The target is tRNA(Ile2) 2-agmatinylcytidine synthetase from Acidaminobacter, and the binder is a 72-residue minibinder.

Target sequence: MRVLIAIDDTDSLGTPGTGHHAEALRQKIEALGLGTTRYITRHQLYVHEEVPYTSHNSAMCFEAELVCGALAQVIALAQEHLLEVSEEGSDPGLCVAVRDQIQGLERLIAFGRQAKAGLVTKAMAYELAESTKVHLSEHGGTGGGVIGAIAGVGLRLNGHDGRIKGKIYAGAAGDSLKAAELKKVTGAERVCGLDGSHVDDSDQVGLCEDMVKMVYLNWERTILVHQDEARGWMTLPKNAYKCY

Starting binder sequence: MIEEIKEILEHARKVQKRMGQLLAEQYKAYEKGELTDEELEEFQKDYRIANILIQILIEALERELKEEERKQ

Predicted starting complex, target first:
Amino acid sequence: MRVLIAIDDTDSLGTPGTGHHAEALRQKIEALGLGTTRYITRHQLYVHEEVPYTSHNSAMCFEAELVCGALAQVIALAQEHLLEVSEEGSDPGLCVAVRDQIQGLERLIAFGRQAKAGLVTKAMAYELAESTKVHLSEHGGTGGGVIGAIAGVGLRLNGHDGRIKGKIYAGAAGDSLKAAELKKVTGAERVCGLDGSHVDDSDQVGLCEDMVKMVYLNWERTILVHQDEARGWMTLPKNAYKCY
Amino acid sequence: MIEEIKEILEHARKVQKRMGQLLAEQYKAYEKGELTDEELEEFQKDYRIANILIQILIEALERELKEEERKQ
Repeated sequence: MRVLIAIDDTDSLGTPGTGHHAEALRQKIEALGLGTTRYITRHQLYVHEEVPYTSHNSAMCFEAELVCGALAQVIALAQEHLLEVSEEGSDPGLCVAVRDQIQGLERLIAFGRQAKAGLVTKAMAYELAESTKVHLSEHGGTGGGVIGAIAGVGLRLNGHDGRIKGKIYAGAAGDSLKAAELKKVTGAERVCGLDGSHVDDSDQVGLCEDMVKMVYLNWERTILVHQDEARGWMTLPKNAYKCY
Repeated sequence: MIEEIKEILEHARKVQKRMGQLLAEQYKAYEKGELTDEELEEFQKDYRIANILIQILIEALERELKEEERKQ
């Protein structure tokens, strides 16, 4: 049984982020033998003009292949996990979608995009969850995190949004390697230019930093590069990913 | 009808490609010290929203094109 699991709003400023708590949940699912999980995507949502542009308002989503009959246990585990790890003053939300049971897939995707523009409410999130047959629940505070949780599922399903949680060592800053080797070391499925330019497996790619970040584009883990006049294809530094 | 949809879709994709080129130019200027962290961040905010809008348009046109082709 293939599911999408998303959480949002588990933390306050200066504490371990929602990404940390999503990673812990992913590991609990595997440690209990409830299924296998995939990488976490981080989906930045609406940033109000009066709130600093940061990564604090981000939903985390991952996929899992659950063993037969594990769905109810995974939902209960996720609910308990959010109650245990969420900070005072946060508004934790959980969404669990069974991929093959979703009704109106395009409505989930549309909601995810609308949430990035700040055009959504908690009432809309619950109405959507009911009509699309996904699990949506509050786990503290005002429950505002349900907006981000279901939006995260929609954005993951869209395949053209977000960053991959974590960084991967690929070599020393200033090193160069073929795109094929870079993909092998990082698990990236694609290397492409910021303008969508294709990068061949035989092309040399210079490392801007020793740790490589990936984005989620075309349903693929993607390493973004840019053309430097002197060095050819180069990876991006961490601060270049704020728009993803 | 189908040809009109294809033409608009081609333009939308060219706009998206041009937006990526502008982002790369801003990043190059930043590496050279010609932009502050704040100036790059402001461009990145605008790019994020604009890219969402253009992607929505592209996907809507792709759906419309598929529907029109099915009618043939």

Structures and binding effects alike were computed, not measured, and only experiments could confirm them.

The first mutant carried N51R. N51 sat in the binder's helix 2 and had no lasting contact with the target. N51R and predicted binding to the target: direction upward. R51 hydrogen-bonded to the backbone of target H160 and packed against target Y244, while the binder's Y47 also gained packing and a hydrogen bond to that tyrosine. The likely reason is reach: a long, charged side chain found partners that the short asparagine had not. This mutant became the incumbent, the best design so far.

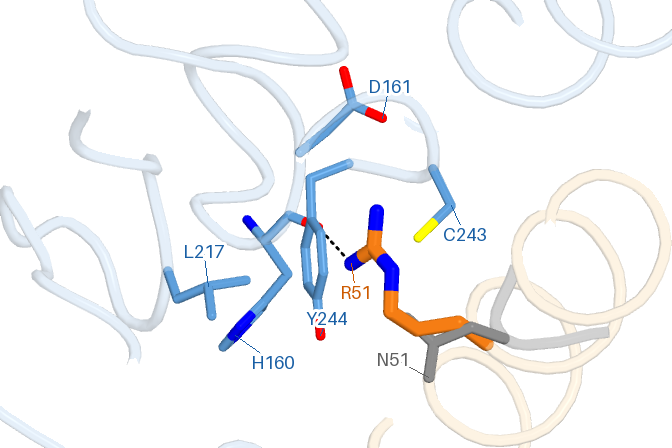
N51R in close-up, with the old side chain gray, the new one orange and target residues H160, D161, L217, C243 and Y244 blue. In every panel, a dashed line is a polar contact in that particular model; a bond that most other predictions lack is treated as absent in the text.

The next mutant combined K17E + L23I, both in helix 1. In the incumbent, K17 lay against target D195, and L23 packed on target L194, C243 and Y244. Predicted affinity for the target after K17E + L23I: reduced. E17 stayed beside D195, but now as one negative charge near another. I23 kept only L194. Either change could have contributed, through charge repulsion or through lost nonpolar contact, and the pair doesn't separate them. The incumbent stayed.

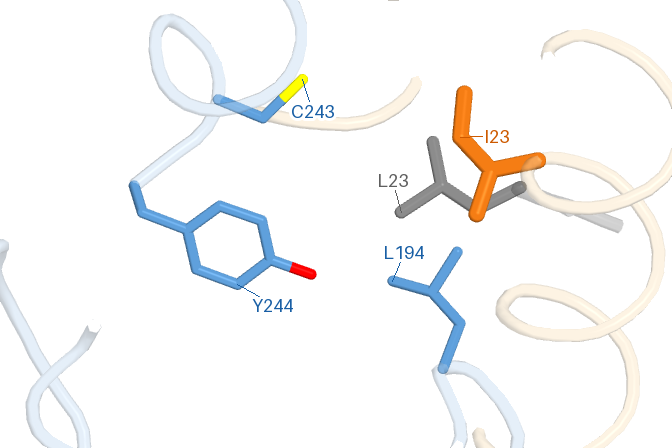
L23I in close-up, with target residues L194, C243 and Y244.

G20K + Q21Y came next, on the same helix. G20 made only marginal contact with target L194 and D195, while Q21 packed on D195. Here is what G20K + Q21Y did to this binder in the model: it lowered affinity, and by a large margin. K20 gained no firm contact, and Y21 held D195 more loosely than Q21 had. Nearby, K17 lost its packing on D195 and K28 its hydrogen bond to the backbone of target Q227. A new salt bridge from R51 to target D161 didn't make up for this. Two bulkier side chains may have crowded this edge, though their effects can't be told apart. The incumbent was kept.

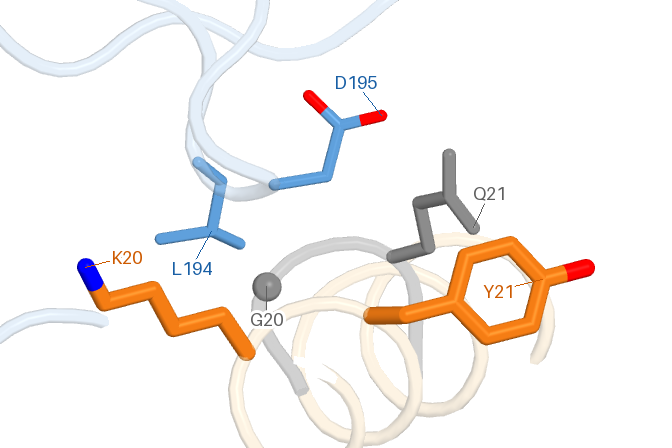
G20K + Q21Y in close-up, with target residues L194 and D195.

The following mutant had one mutation, Q44A, in helix 2. Q44 hydrogen-bonded to the backbone of target N239 and packed on target C243. Relative to the incumbent, Q44A was predicted to make the interaction with the target weaker. A44 still packed on C243, and on target K242 as well, but alanine has no polar group in its side chain to replace the lost hydrogen bond. Y47 also lost its contacts with target Y244. The missing hydrogen bond is the simplest explanation, even though R48 gained one to the backbone of K242. The incumbent stood.

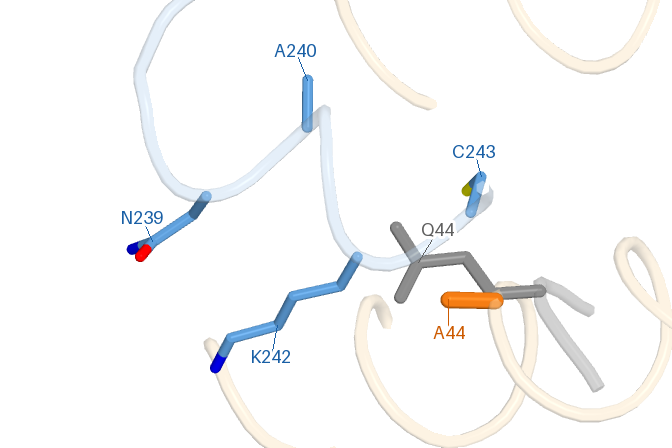
Q44A in close-up, with target residues N239, A240, K242 and C243.

L40F + I52F put two aromatic rings into helix 2. L40 had only slight contact with target N239, and I52 packed on target K116. L40F + I52F binding outlook: likely positive, by the model's estimate. F40 packed on target A240, and F52 covered both R113 and K116 of the target. Y27 in helix 1 shifted too, giving up L194 and A240 for target H226 and P237. Larger nonpolar surfaces probably helped, but the two mutations were not tested apart. This mutant became the incumbent.

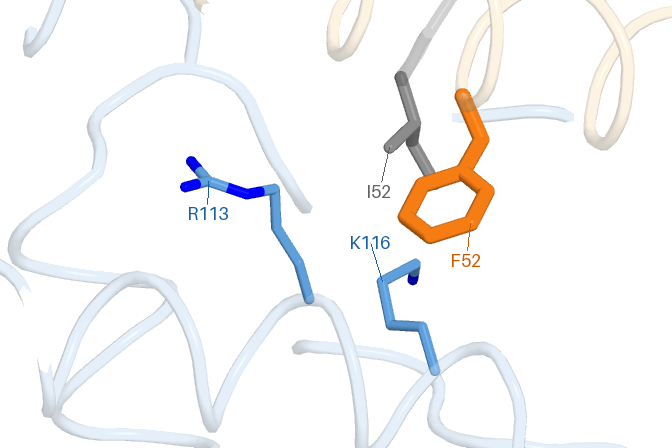
I52F in close-up, with target residues R113 and K116.

Next came Q44A + E59Q, both in helix 2. Q44 now hydrogen-bonded to the backbone of target N239 and A240 and packed on C243; E59 formed a salt bridge with target R113 and a hydrogen bond to target N158. Relative to the incumbent, the predicted affinity of this binder for the target was lowered. A44 kept only packing, on K242 and C243. Q59 packed on target H160 and made neither of E59's polar contacts. Neutral glutamine cannot form a salt bridge with arginine, so that loss may have added to the cost already seen for Q44A. The incumbent remained.

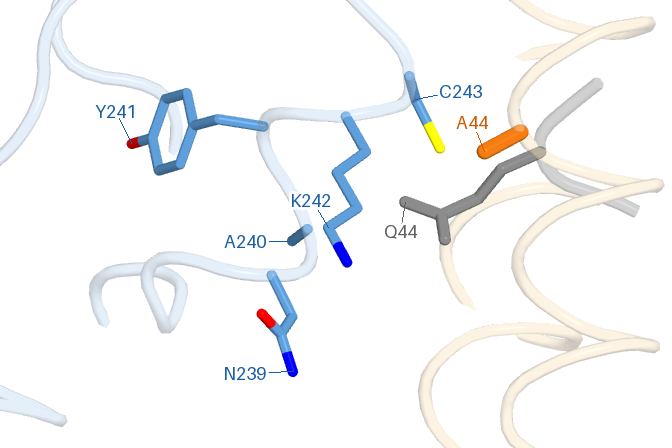
Q44A in close-up, with target residues N239, A240, Y241, K242 and C243.

E31L + R48K touched both helices. E31, in helix 1, formed a salt bridge with target R231 but also sat near the like-charged target D228. R48, in helix 2, packed on target C243. E31L + R48K and predicted binding to the target: direction downward. L31 had little contact, only a light one with target H226, so nothing evident repaid the lost salt bridge. K48 still packed on C243 and gained a hydrogen bond to the target's own Q44. The weak replacement at position 31 is the likelier cause, but this pair alone couldn't prove it. The incumbent was unchanged.

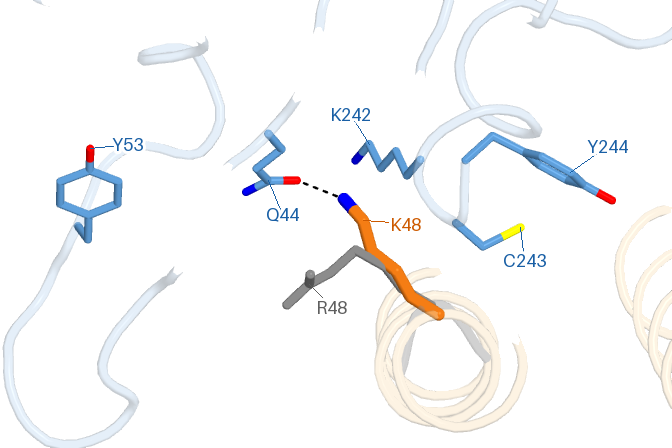
R48K in close-up, with target residues Q44, Y53, K242, C243 and Y244.

R48K + I56T followed, both in helix 2. R48 packed on target C243, and I56 packed on target R113. Predicted affinity for the target after R48K + I56T: essentially unchanged. K48 still packed on C243 and T56 still packed on R113, which fits the flat result. Lysine also keeps arginine's positive charge. With no gain to carry forward, the incumbent stayed.

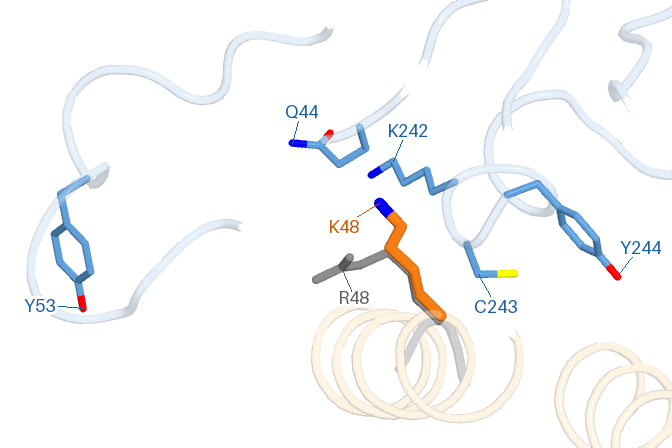
R48K in close-up, with target residues Q44, Y53, K242, C243 and Y244.

The next mutant made two glutamines acidic: Q21E + Q44E. Q21 packed on target D195; Q44 hydrogen-bonded to the backbone of N239 and A240 and packed on C243. Here is what Q21E + Q44E did to this binder in the model: it lowered affinity sharply. E21 placed a negative charge near D195, and E44 kept its packing on C243 but lost both hydrogen bonds. E31's salt bridge with R231 went as well. Added negative charge probably suited neither spot, though the share of each mutation is unknown. The incumbent held.

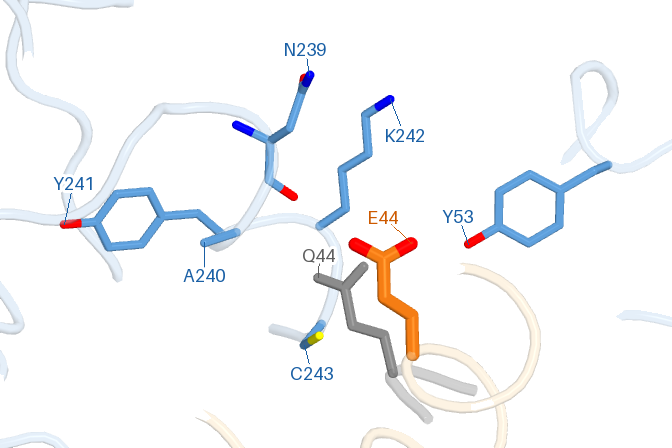
Q44E in close-up, with target residues Y53, N239, A240, Y241, K242 and C243.

I56T was then modelled alone. I56 packed on target R113 from helix 2. Relative to the incumbent, I56T was predicted to make the interaction with the target neither clearly stronger nor clearly weaker. T56 packed on the same arginine, and no other contact changed. Threonine is close to isoleucine in size and, like it, branched, which may be why the swap was tolerated. The incumbent stayed.

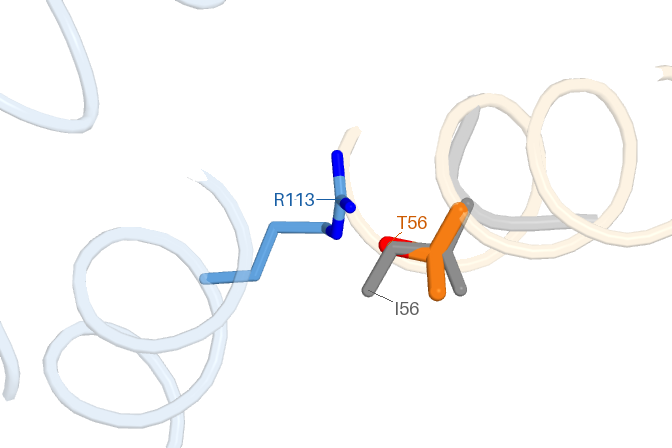
I56T in close-up, with target residue R113.

Y27I + E31L changed two helix 1 positions. Y27 packed on H226, L236 and P237 of the target, and E31 held its salt bridge with R231 while lying near D228. Y27I + E31L binding outlook: likely positive, again as a computed estimate. I27 kept all three of Y27's contacts and added A240, while L31 now packed on P237. In helix 2, E41 formed a salt bridge with target K242, although Y47 lost its contacts with Y244. Two nonpolar side chains beside a largely nonpolar patch may explain the gain. E31L had been part of a weaker mutant when Y27 was present, so its value may depend on its neighbor. This mutant became the incumbent.

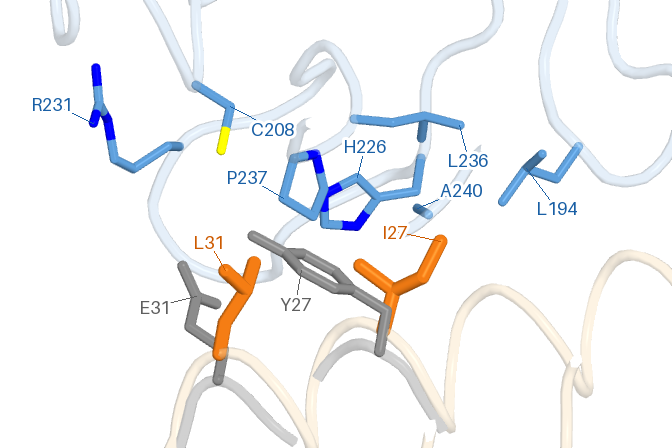
Y27I + E31L in close-up, with target residues L194, C208, H226, R231, L236, P237 and A240.

Q44A + R48K was built on that background. Q44 now hydrogen-bonded to the backbone of N239, K242 and C243 and packed on A240, K242 and C243; R48 packed on C243. Relative to the incumbent, the predicted affinity of this binder for the target was neither raised nor lowered appreciably. A44 retained packing on K242 and C243 but no hydrogen bond. K48 packed on target Q44, C243 and Y244 and hydrogen-bonded to that Q44. Those new contacts may have offset the loss, but they don't fully explain why Q44A cost so little here. The incumbent stayed.

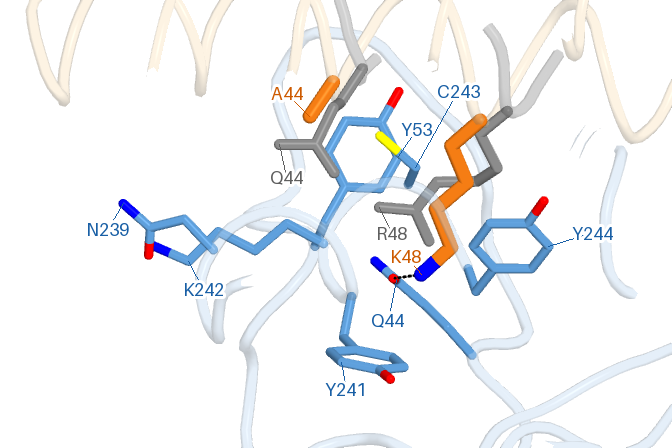
Q44A + R48K in close-up, with target residues Q44, Y53, N239, Y241, K242, C243 and Y244.

G20I + E59Y paired a helix 1 mutation with one in helix 2. G20 grazed target L194 and D195, while E59 held R113 by a salt bridge and N158 by a hydrogen bond. G20I + E59Y and predicted binding to the target: direction downward. I20 packed on L194 and D195, but K17 and Q21 both lost their packing on D195. Y59 only packed on R113. Tyrosine lacks the negative charge needed for the salt bridge, a plausible cause, although I20 may have contributed. The incumbent was kept.

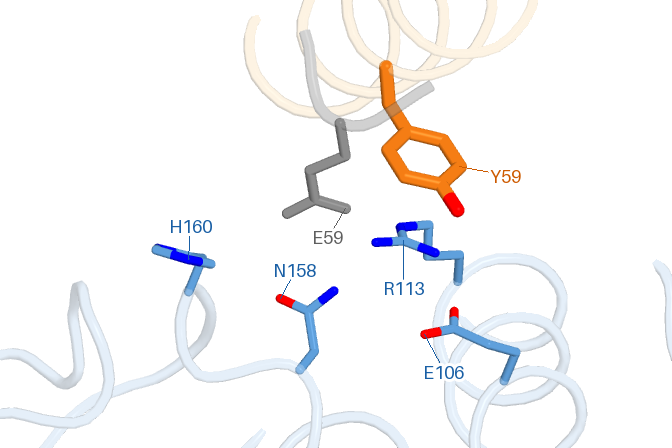
E59Y in close-up, with target residues E106, R113, N158 and H160.

F40L + R51N returned two helix 2 positions to their starting residues. F40 packed on target A240; R51 hydrogen-bonded to the backbone of C243 and packed on Y244. Predicted affinity for the target after F40L + R51N: about unchanged. L40 packed on N239 instead, and N51 had no lasting contact. R48 gained a hydrogen bond to the backbone of target Q44. The contacts lost would suggest some cost, so they don't explain this result well. The incumbent stayed.

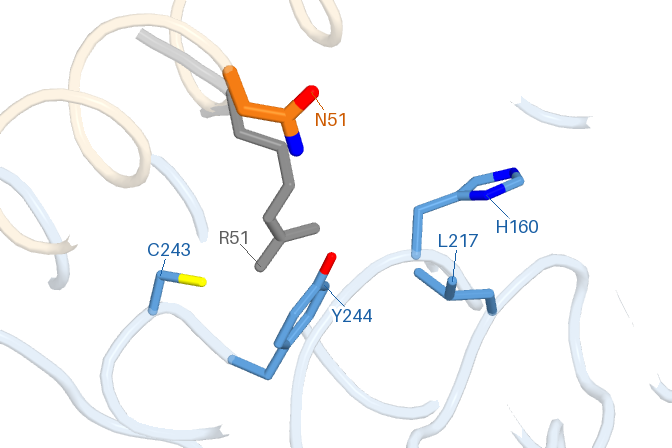
R51N in close-up, with target residues H160, L217, C243 and Y244.

G20S + E59D revisited the earlier pair of positions. G20 still only grazed L194 and D195, and E59 still bound R113 and N158. Here is what G20S + E59D did to this binder in the model: it lowered affinity by a large margin. S20 hydrogen-bonded to the backbone of L194 and packed on L194 and D195, yet Q21 lost its packing on D195. D59 made only faint contact with R113 and N158. Aspartate has the same charge as glutamate but is shorter, so lost reach is a likely factor; the part played by S20 is unresolved. The incumbent remained.

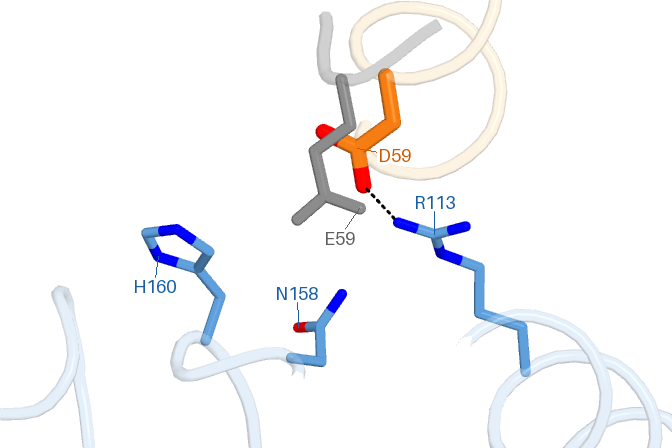
E59D in close-up, with target residues R113, N158 and H160.

R48K was then modelled by itself. R48 packed on target C243. Relative to the incumbent, R48K was predicted to make the interaction with the target neither stronger nor weaker to any clear degree. K48 packed on C243 just as R48 had, and no other contact changed. The similar length and equal charge of the two side chains fit that outcome. The incumbent stayed in place.

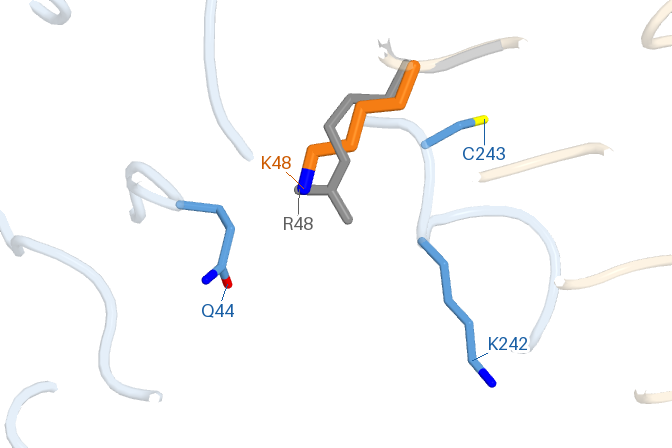
R48K in close-up, with target residues Q44, K242 and C243.

The best design overall was therefore the Y27I + E31L mutant, which also carried N51R, L40F and I52F. Its binding was predicted to be far stronger than the starting binder's.

Final binder sequence: MIEEIKEILEHARKVQKRMGQLLAEQIKAYLKGELTDEEFEEFQKDYRIARFLIQILIEALERELKEEERKQ

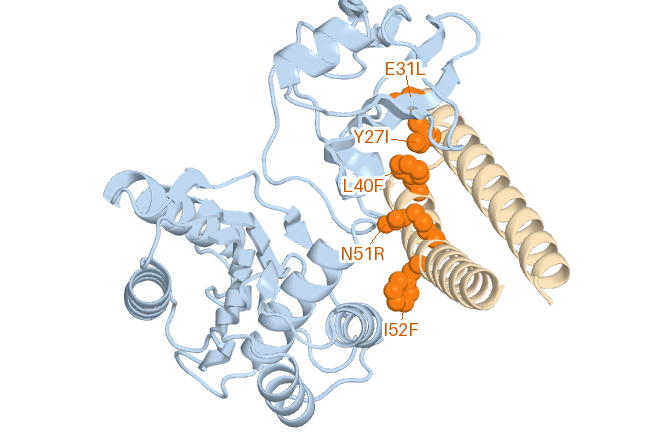
The whole final complex, with the target pale blue, the binder pale orange and the side chains that differ from the start shown as orange spheres.

For this target, the predictions favor a two-helix binder that matches nonpolar side chains to nonpolar patches and keeps a few well-placed polar contacts. On helix 1, I27 and L31 suited the patch around H226, L236, P237 and A240, but they were favored together; L31 beside Y27 appeared in a weaker mutant. L23 is worth keeping nonpolar, against L194 and C243. Near D195, the predictions favor K17 and Q21 and advise against added negative charge. Changes at G20 appeared only in weaker pairs, so caution there is reasonable but unproven.

On helix 2, E59 stands out: glutamine, tyrosine and aspartate all appeared in weaker mutants, always with a second mutation, which points to a side chain with both glutamate's charge and its length facing R113 and N158. Q44 is favored for its hydrogen bonds to the target's backbone. Alanine there was costly alone in an early background but tolerated later alongside K48, and glutamate appeared in a much weaker pair. F52 offers a broad nonpolar face to R113 and K116, though it arrived together with F40. R51 helped at first, yet reversing it along with F40 later cost little. Positions 48 and 56 are flexible: lysine served as well as arginine at the first, and threonine as well as isoleucine at the second.